A lone arginine stands among the glutamates and leucines of one surface patch on our target, a YlxR family protein from Chloroflexota. The binder we start with is a 125-residue nanobody.

Target sequence: MAPKHVPMRTCVGCRQVKPKQAMMRIVRTVEGNVEIDPTGKKSGRGAYLCLKRGCWEKALRKKSLNYALKTELKPSEEELLRRFAETLPEEELTGLTWQEKANLLAALGTRSGED

Starting nanobody: DVQLVESGGGLVQPGGSLRLSCAASGRTISSLTTGWFRQAPGKAREFVVAISRSGTTYDAVSLEGRFTISRDNAKNTVYLQINSLRPEDTAVYYCASSESSSIARVLISRYIDYWGQGTLVTVSS

Folding the sequences together gives this model.
């Protein structure tokens, strides 16, 4: 069997090169908003993070997304990214389908209680 | 040595409601992140709802809010309330838990630490 060609991207948190499907895309949309993009199909400049908490925390602490997306994160956008990071474990989640990534993101939108 | 035992499954009519129970032993249920999955015949097991250790609830977007999770710490039990039942809700429902504080570990079936045996819900007219 011929080797499968897989698009590779650098995680802006840990700087490792991985298949883009193994990471979550963050996009600056054509409207200038920063969003989490589980399908990877939204138009705009993208950056990628591994699905583990440490990568997201490092990227936010070092402003790596600001540099990669060439923008300043709005407070609401930064808060969304921080809240998403809090849902992730320390060890990397691997092999997620786009639907599983979307479910992780959607869970933030239906959150209730003090958490 | 955590055990999860589901109960409350059965045959119901469309539009009806059902409450499933998940009794935990071996650990205090509030020390676990707990959720419900379901598996229809011939389909992959899918996430339904979860509750964090602090009591925050999460549900699958596609289920339109018809599924509600709750927890009774005194009884060491988690519940699934299913409303407006539809034939496509026919499935085996599984209680699942993780020792991780990260809710993501209970949203994805292959990262679950403990599974119950399942309880069958059949919705038919």

Every structure and every effect on binding here comes from computation, not from experiment. Each round alters the best design so far, called the reference. Residues are numbered sequentially along each chain, not by an antibody scheme.

## Round 1: S54T and I108N

With S54T in CDR2 and I108N in CDR3, predicted binding is weaker. One change adds a methyl group and the other makes a hydrophobic side chain polar. Neither this variant nor the starting nanobody can be placed reliably on the target, so contacts offer no explanation.

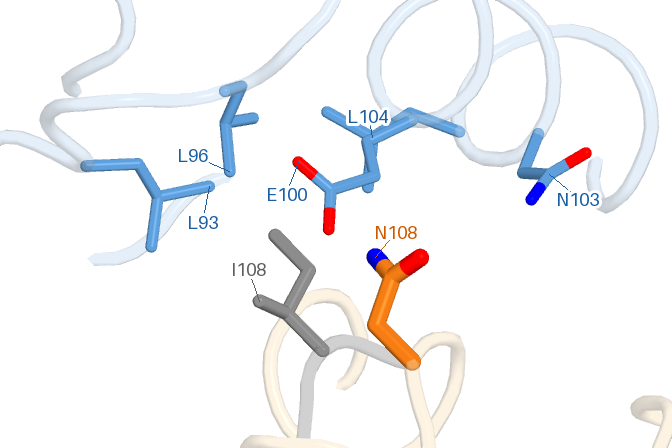
I108N, with the old side chain in gray, the new one in orange, and target residues including L96, E100 and L104 in blue. Dashes in these pictures mark polar contacts in a single prediction; the text goes by what most predictions agree on, which may be fewer bonds.

## Round 2: S102Y and R105G

Pairing S102Y with R105G leaves predicted binding about the same. CDR3 gains an aromatic ring and loses a positive charge, but finds no definite binding position.

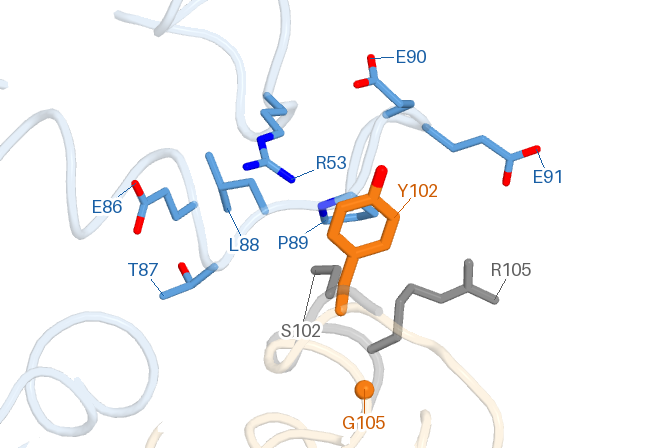
S102Y and R105G, near target R53 and E86 through E91.

## Round 3: I108Y

On its own, I108Y comes out behind in the prediction. Tyrosine is bulkier and more polar than isoleucine, though without a trustworthy pose we cannot say whether either property is responsible.

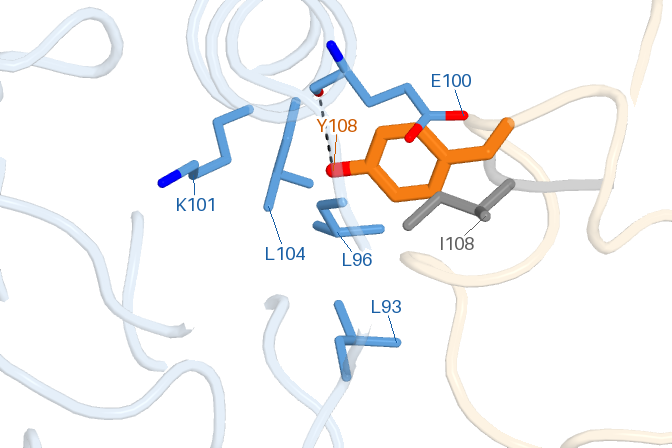
I108Y, with target residues including L93, L96 and L104.

## Round 4: S102V and Y111W

S102V and Y111W together make little difference to expected affinity. Both add hydrophobic surface to CDR3, yet the nanobody's placement stays uncertain.

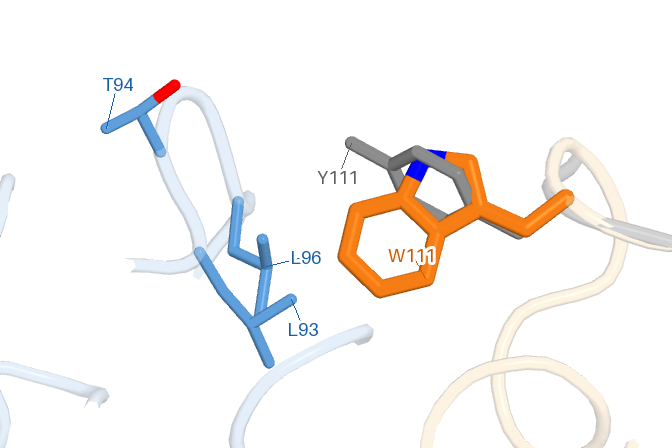
Y111W near target L93, T94 and L96, with the old binder laid onto the new pose.

## Round 5: T57H

T57H comes out roughly level with the reference in the prediction. An imidazole ring replaces a small hydroxyl-bearing side chain in CDR2, with no dependable contacts to compare.

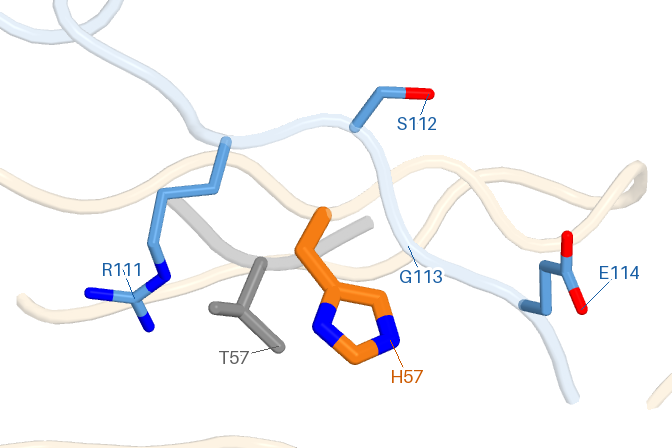
T57H, beside target R111 through E114.

## Round 6: Y58H and Y111R

The combination of Y58H and Y111R is expected to reduce affinity. CDR2 and CDR3 each trade a tyrosine for something more polar. The pose is unresolved, and either change could be the cause.

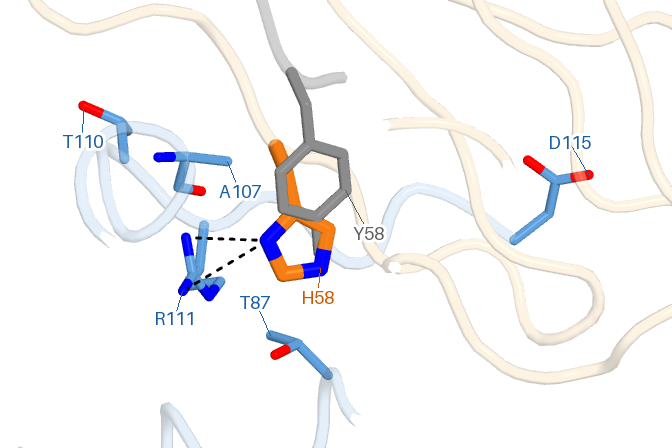
Y58H, with target residues including T87, A107 and T110.

## Round 7: Y58M and Y111H

With Y58M and Y111H, predicted binding is again weaker. Losing the same two tyrosines has now hurt twice, which suggests that at least one is useful, although no reliable structure shows how.

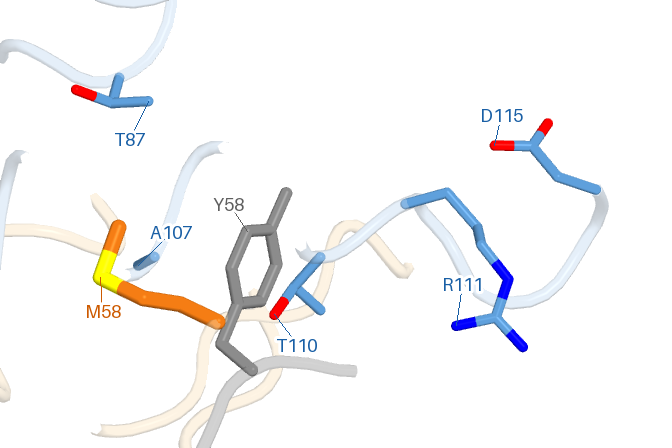
Y58M, with target residues including T87, A107 and R111.

## Round 8: S54H and R105L

S54H plus R105L leaves expected affinity essentially unchanged. A ring in CDR2 and a hydrophobic replacement for a CDR3 arginine do not settle the pose. The starting nanobody is still the reference.

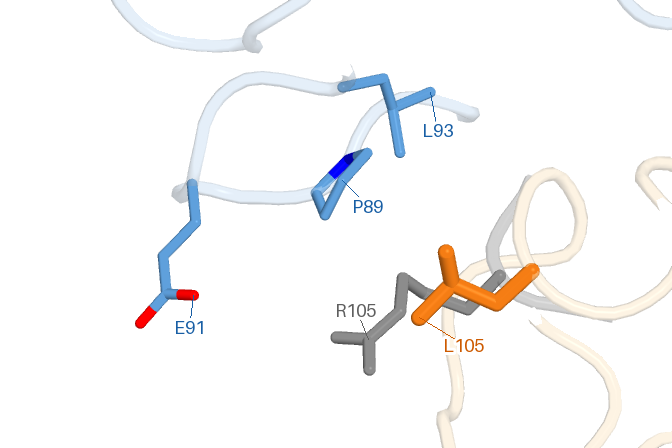
R105L, near target P89, E91 and L93.

## Round 9: S102Y and R105K

S102Y with R105K comes out ahead in the prediction, and there is now a credible pose to read. The binder's Y102 rests against target R53, the patch's lone arginine, and against L88 and P89 nearby. Binder K105 lies along target P89 and L93 and forms a salt bridge with E91.

Lysine plausibly suits this spot because it offers both a hydrocarbon stem and a charged tip. Round 2 had the same tyrosine with glycine at 105 and gained nothing, so the lysine matters here; the tyrosine's own share is untested. Both changes enter the reference.

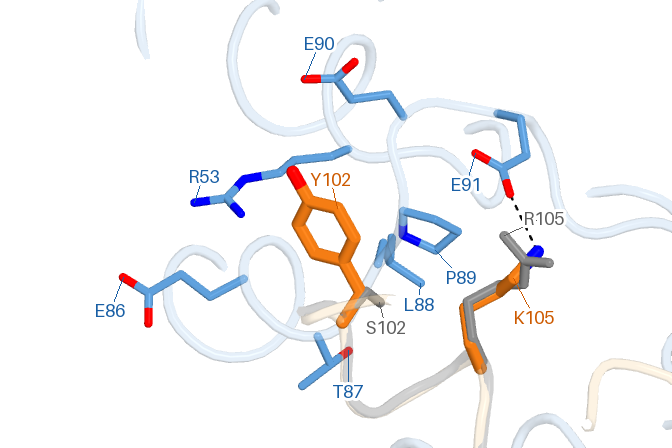
S102Y and R105K, with target residues including R53, L88, P89 and E91.

## Round 10: T57V and I103L

Predicted binding is much stronger with T57V and I103L. Where binder I103 touched only target T87, L103 also reaches target L104 and A107, and the binder's neighboring A104 picks up target L104 too. Position 57 stays peripheral: threonine grazed target T110 and R111, and valine grazes only T110.

Leucine branches farther from the backbone than isoleucine, which may help it meet the target helix. The contacts point toward 103, but the two changes are not tested apart. Both are carried forward.

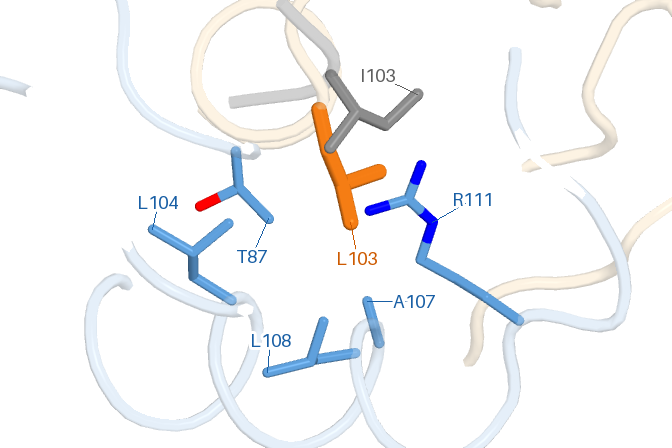
I103L, with target residues including T87, L104 and A107.

## Round 11: V106L

V106L is expected to enhance affinity greatly. Neither valine nor leucine makes a lasting contact with the target here, so direct packing does not explain the gain.

Instead, the pose shifts. In the nanobody's framework, F47 settles against target A107 and V61 forms a backbone-to-backbone hydrogen bond with target A106. Binder Y102 adds a hydrogen bond to target E90. In exchange, binder L103 and A104 leave target L104, and binder R110 stops leaning on target G95. The larger side chain may alter how CDR3 sits against the rest of the nanobody. This variant becomes the reference.

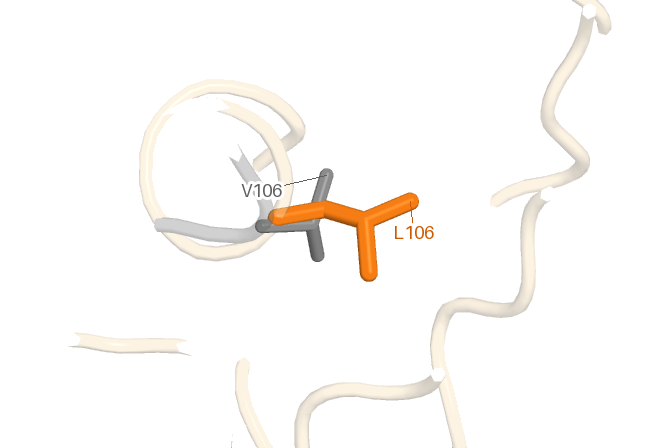
V106L, with no target residue close enough to draw.

## Round 12: E99S and I108M

E99S with I108M falls far behind in the prediction. Binder position 99 has no consistent target partner before or after. Binder I108 nestled among target L96, E100 and L104, whereas methionine keeps L96 and swaps the other two for L93. Binder Y102 also loses its hydrogen bond to target E90, and extra packing by binder residues 102 to 104 evidently does not compensate.

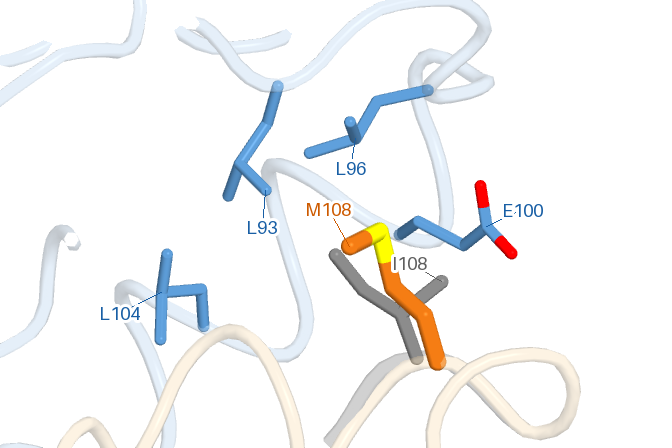
I108M, among target L93, L96, E100 and L104.

## Round 13: Y58A and I108M

Combining Y58A with I108M makes predicted binding much weaker. In the reference, binder Y58 only brushes target T87 and A107, while binder I108 is well packed. The variant has no reliable pose, so the loss cannot be traced to a particular contact.

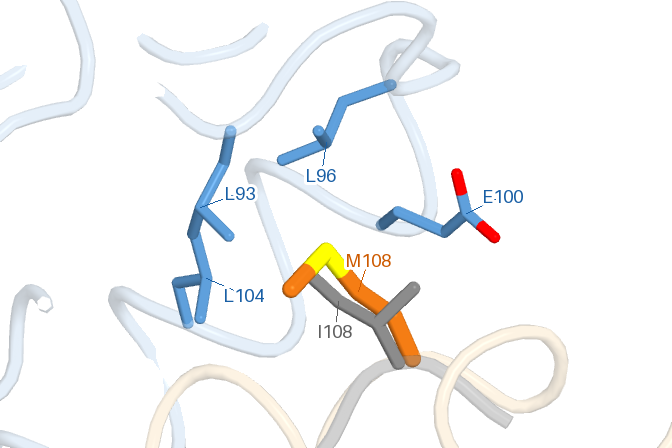
I108M, shown with target L93, L96, E100 and L104.

## Round 14: I108M

I108M alone is expected to reduce affinity sharply. Methionine retains target L96 and E100 and adds L93, but loses target L104. Being hydrophobic is apparently not enough: compact, branched isoleucine probably fits better than a flexible chain. This change could account for the previous two losses, though that does not clear its partners.

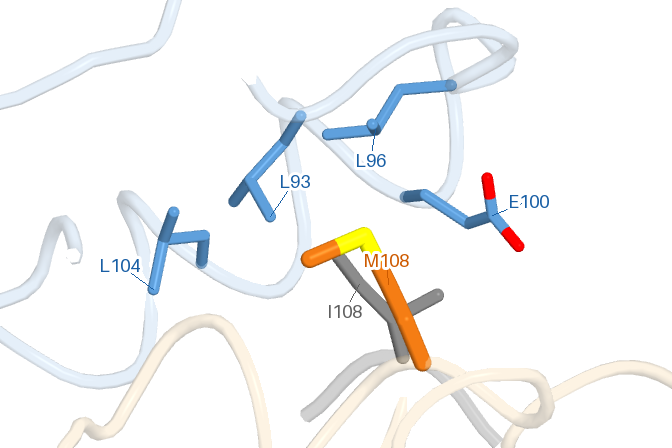
The single change I108M, beside target L93, L96, E100 and L104.

## Round 15: Y58A and I112Y

Y58A and I112Y come out far behind in the prediction. Alanine keeps only a glancing contact with target A107, and neither residue at binder position 112 engages the target steadily. The nanobody moves, giving up all three contacts gained in round 11. Their replacements, including a hydrogen bond from the backbone of binder V61 to target N103, appear to be a poor trade.

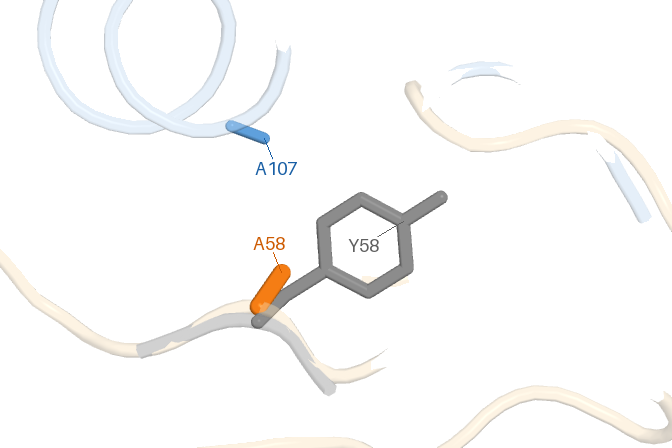
Y58A near target A107, with the old binder laid onto the new pose.

## Round 16: Y58A and E99S

With Y58A and E99S, predicted binding is far weaker, and the pose becomes uncertain. Binder Y58 and E99 had little or no contact with the target, so the interface does not explain this. One or both may support the shape of the binding loops.

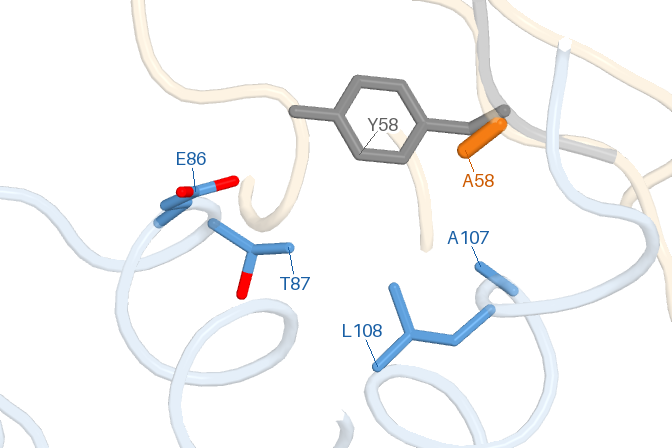
Y58A near target E86, T87, A107 and L108, with the variant laid onto the earlier design's pose.

## Round 17: T33S and I108M

T33S in CDR1, together with I108M, is expected to reduce affinity substantially. Binder position 33 has no stable target contact either way. Methionine again trades target L104 for L93, and a shifted pose loses the contacts gained in round 11. Since I108M is costly by itself, we learn little about T33S.

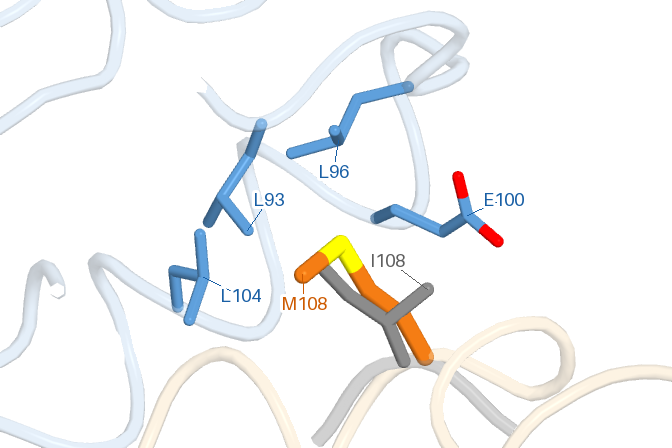
I108M, next to target L93, L96, E100 and L104.

## Round 18: L107I and R110K

L107I with R110K lands far behind in the prediction. At binder position 107, isoleucine keeps leucine's contact with target L104 and adds target N103. At 110, lysine preserves arginine's hydrogen bond to the backbone of target T94 but loses the salt bridge to target E100.

Arginine's longer, forked side chain may be better at serving both partners. However, the pose also shifts and sheds the round 11 contacts, and either change could be responsible. Neither is kept.

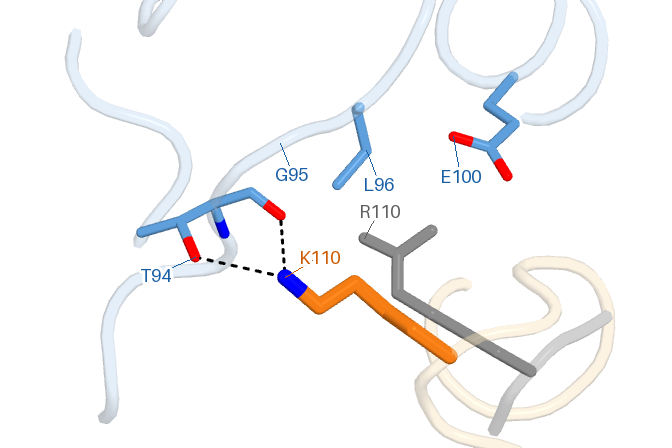
R110K, with target T94, G95, L96 and E100.

## What this target wants

The best design is the one from round 11, carrying T57V, S102Y, I103L, R105K and V106L. Its interface is modelled with confidence, and its predicted binding is much stronger than that of the starting nanobody.

Final sequence: DVQLVESGGGLVQPGGSLRLSCAASGRTISSLTTGWFRQAPGKAREFVVAISRSGTVYDAVSLEGRFTISRDNAKNTVYLQINSLRPEDTAVYYCASSESSYLAKLLISRYIDYWGQGTLVTVSS

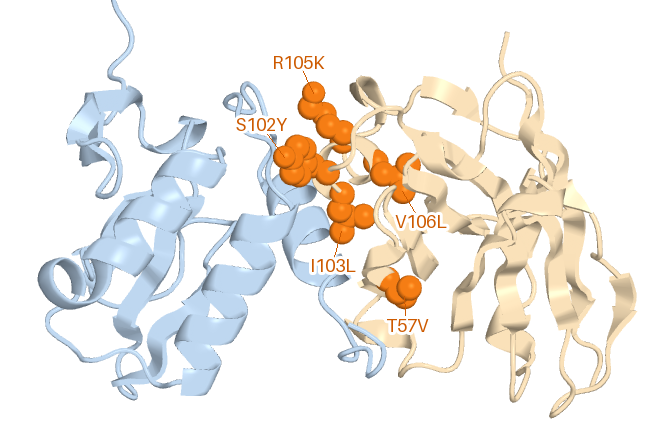
The final complex, with the target in pale blue, the binder in pale orange, and side chains that differ from the start as orange spheres.

The predictions favor a CDR3 that covers the target's leucines and pairs positive charges with its glutamates. Along the target stretch from T87 to L93, that means a tyrosine at binder position 102, which also meets target R53, a leucine at 103, and a lysine at 105 for target E91. Binder A104 adds a backbone hydrogen bond to target T87, and binder Y111 covers target L93.

Around target L96, E100 and L104, the favored binder residues are the branched hydrophobics L107 and I108, with R110 supplying a salt bridge. Framework F47 and V61 complete the interface once binder position 106 is leucine.

The clearest thing to avoid is replacing binder I108: methionine and tyrosine each weaken predicted binding on their own. Paired changes also counsel against the conservative-looking L107I with R110K, and against stripping down binder Y58 and E99, however little they touch the target.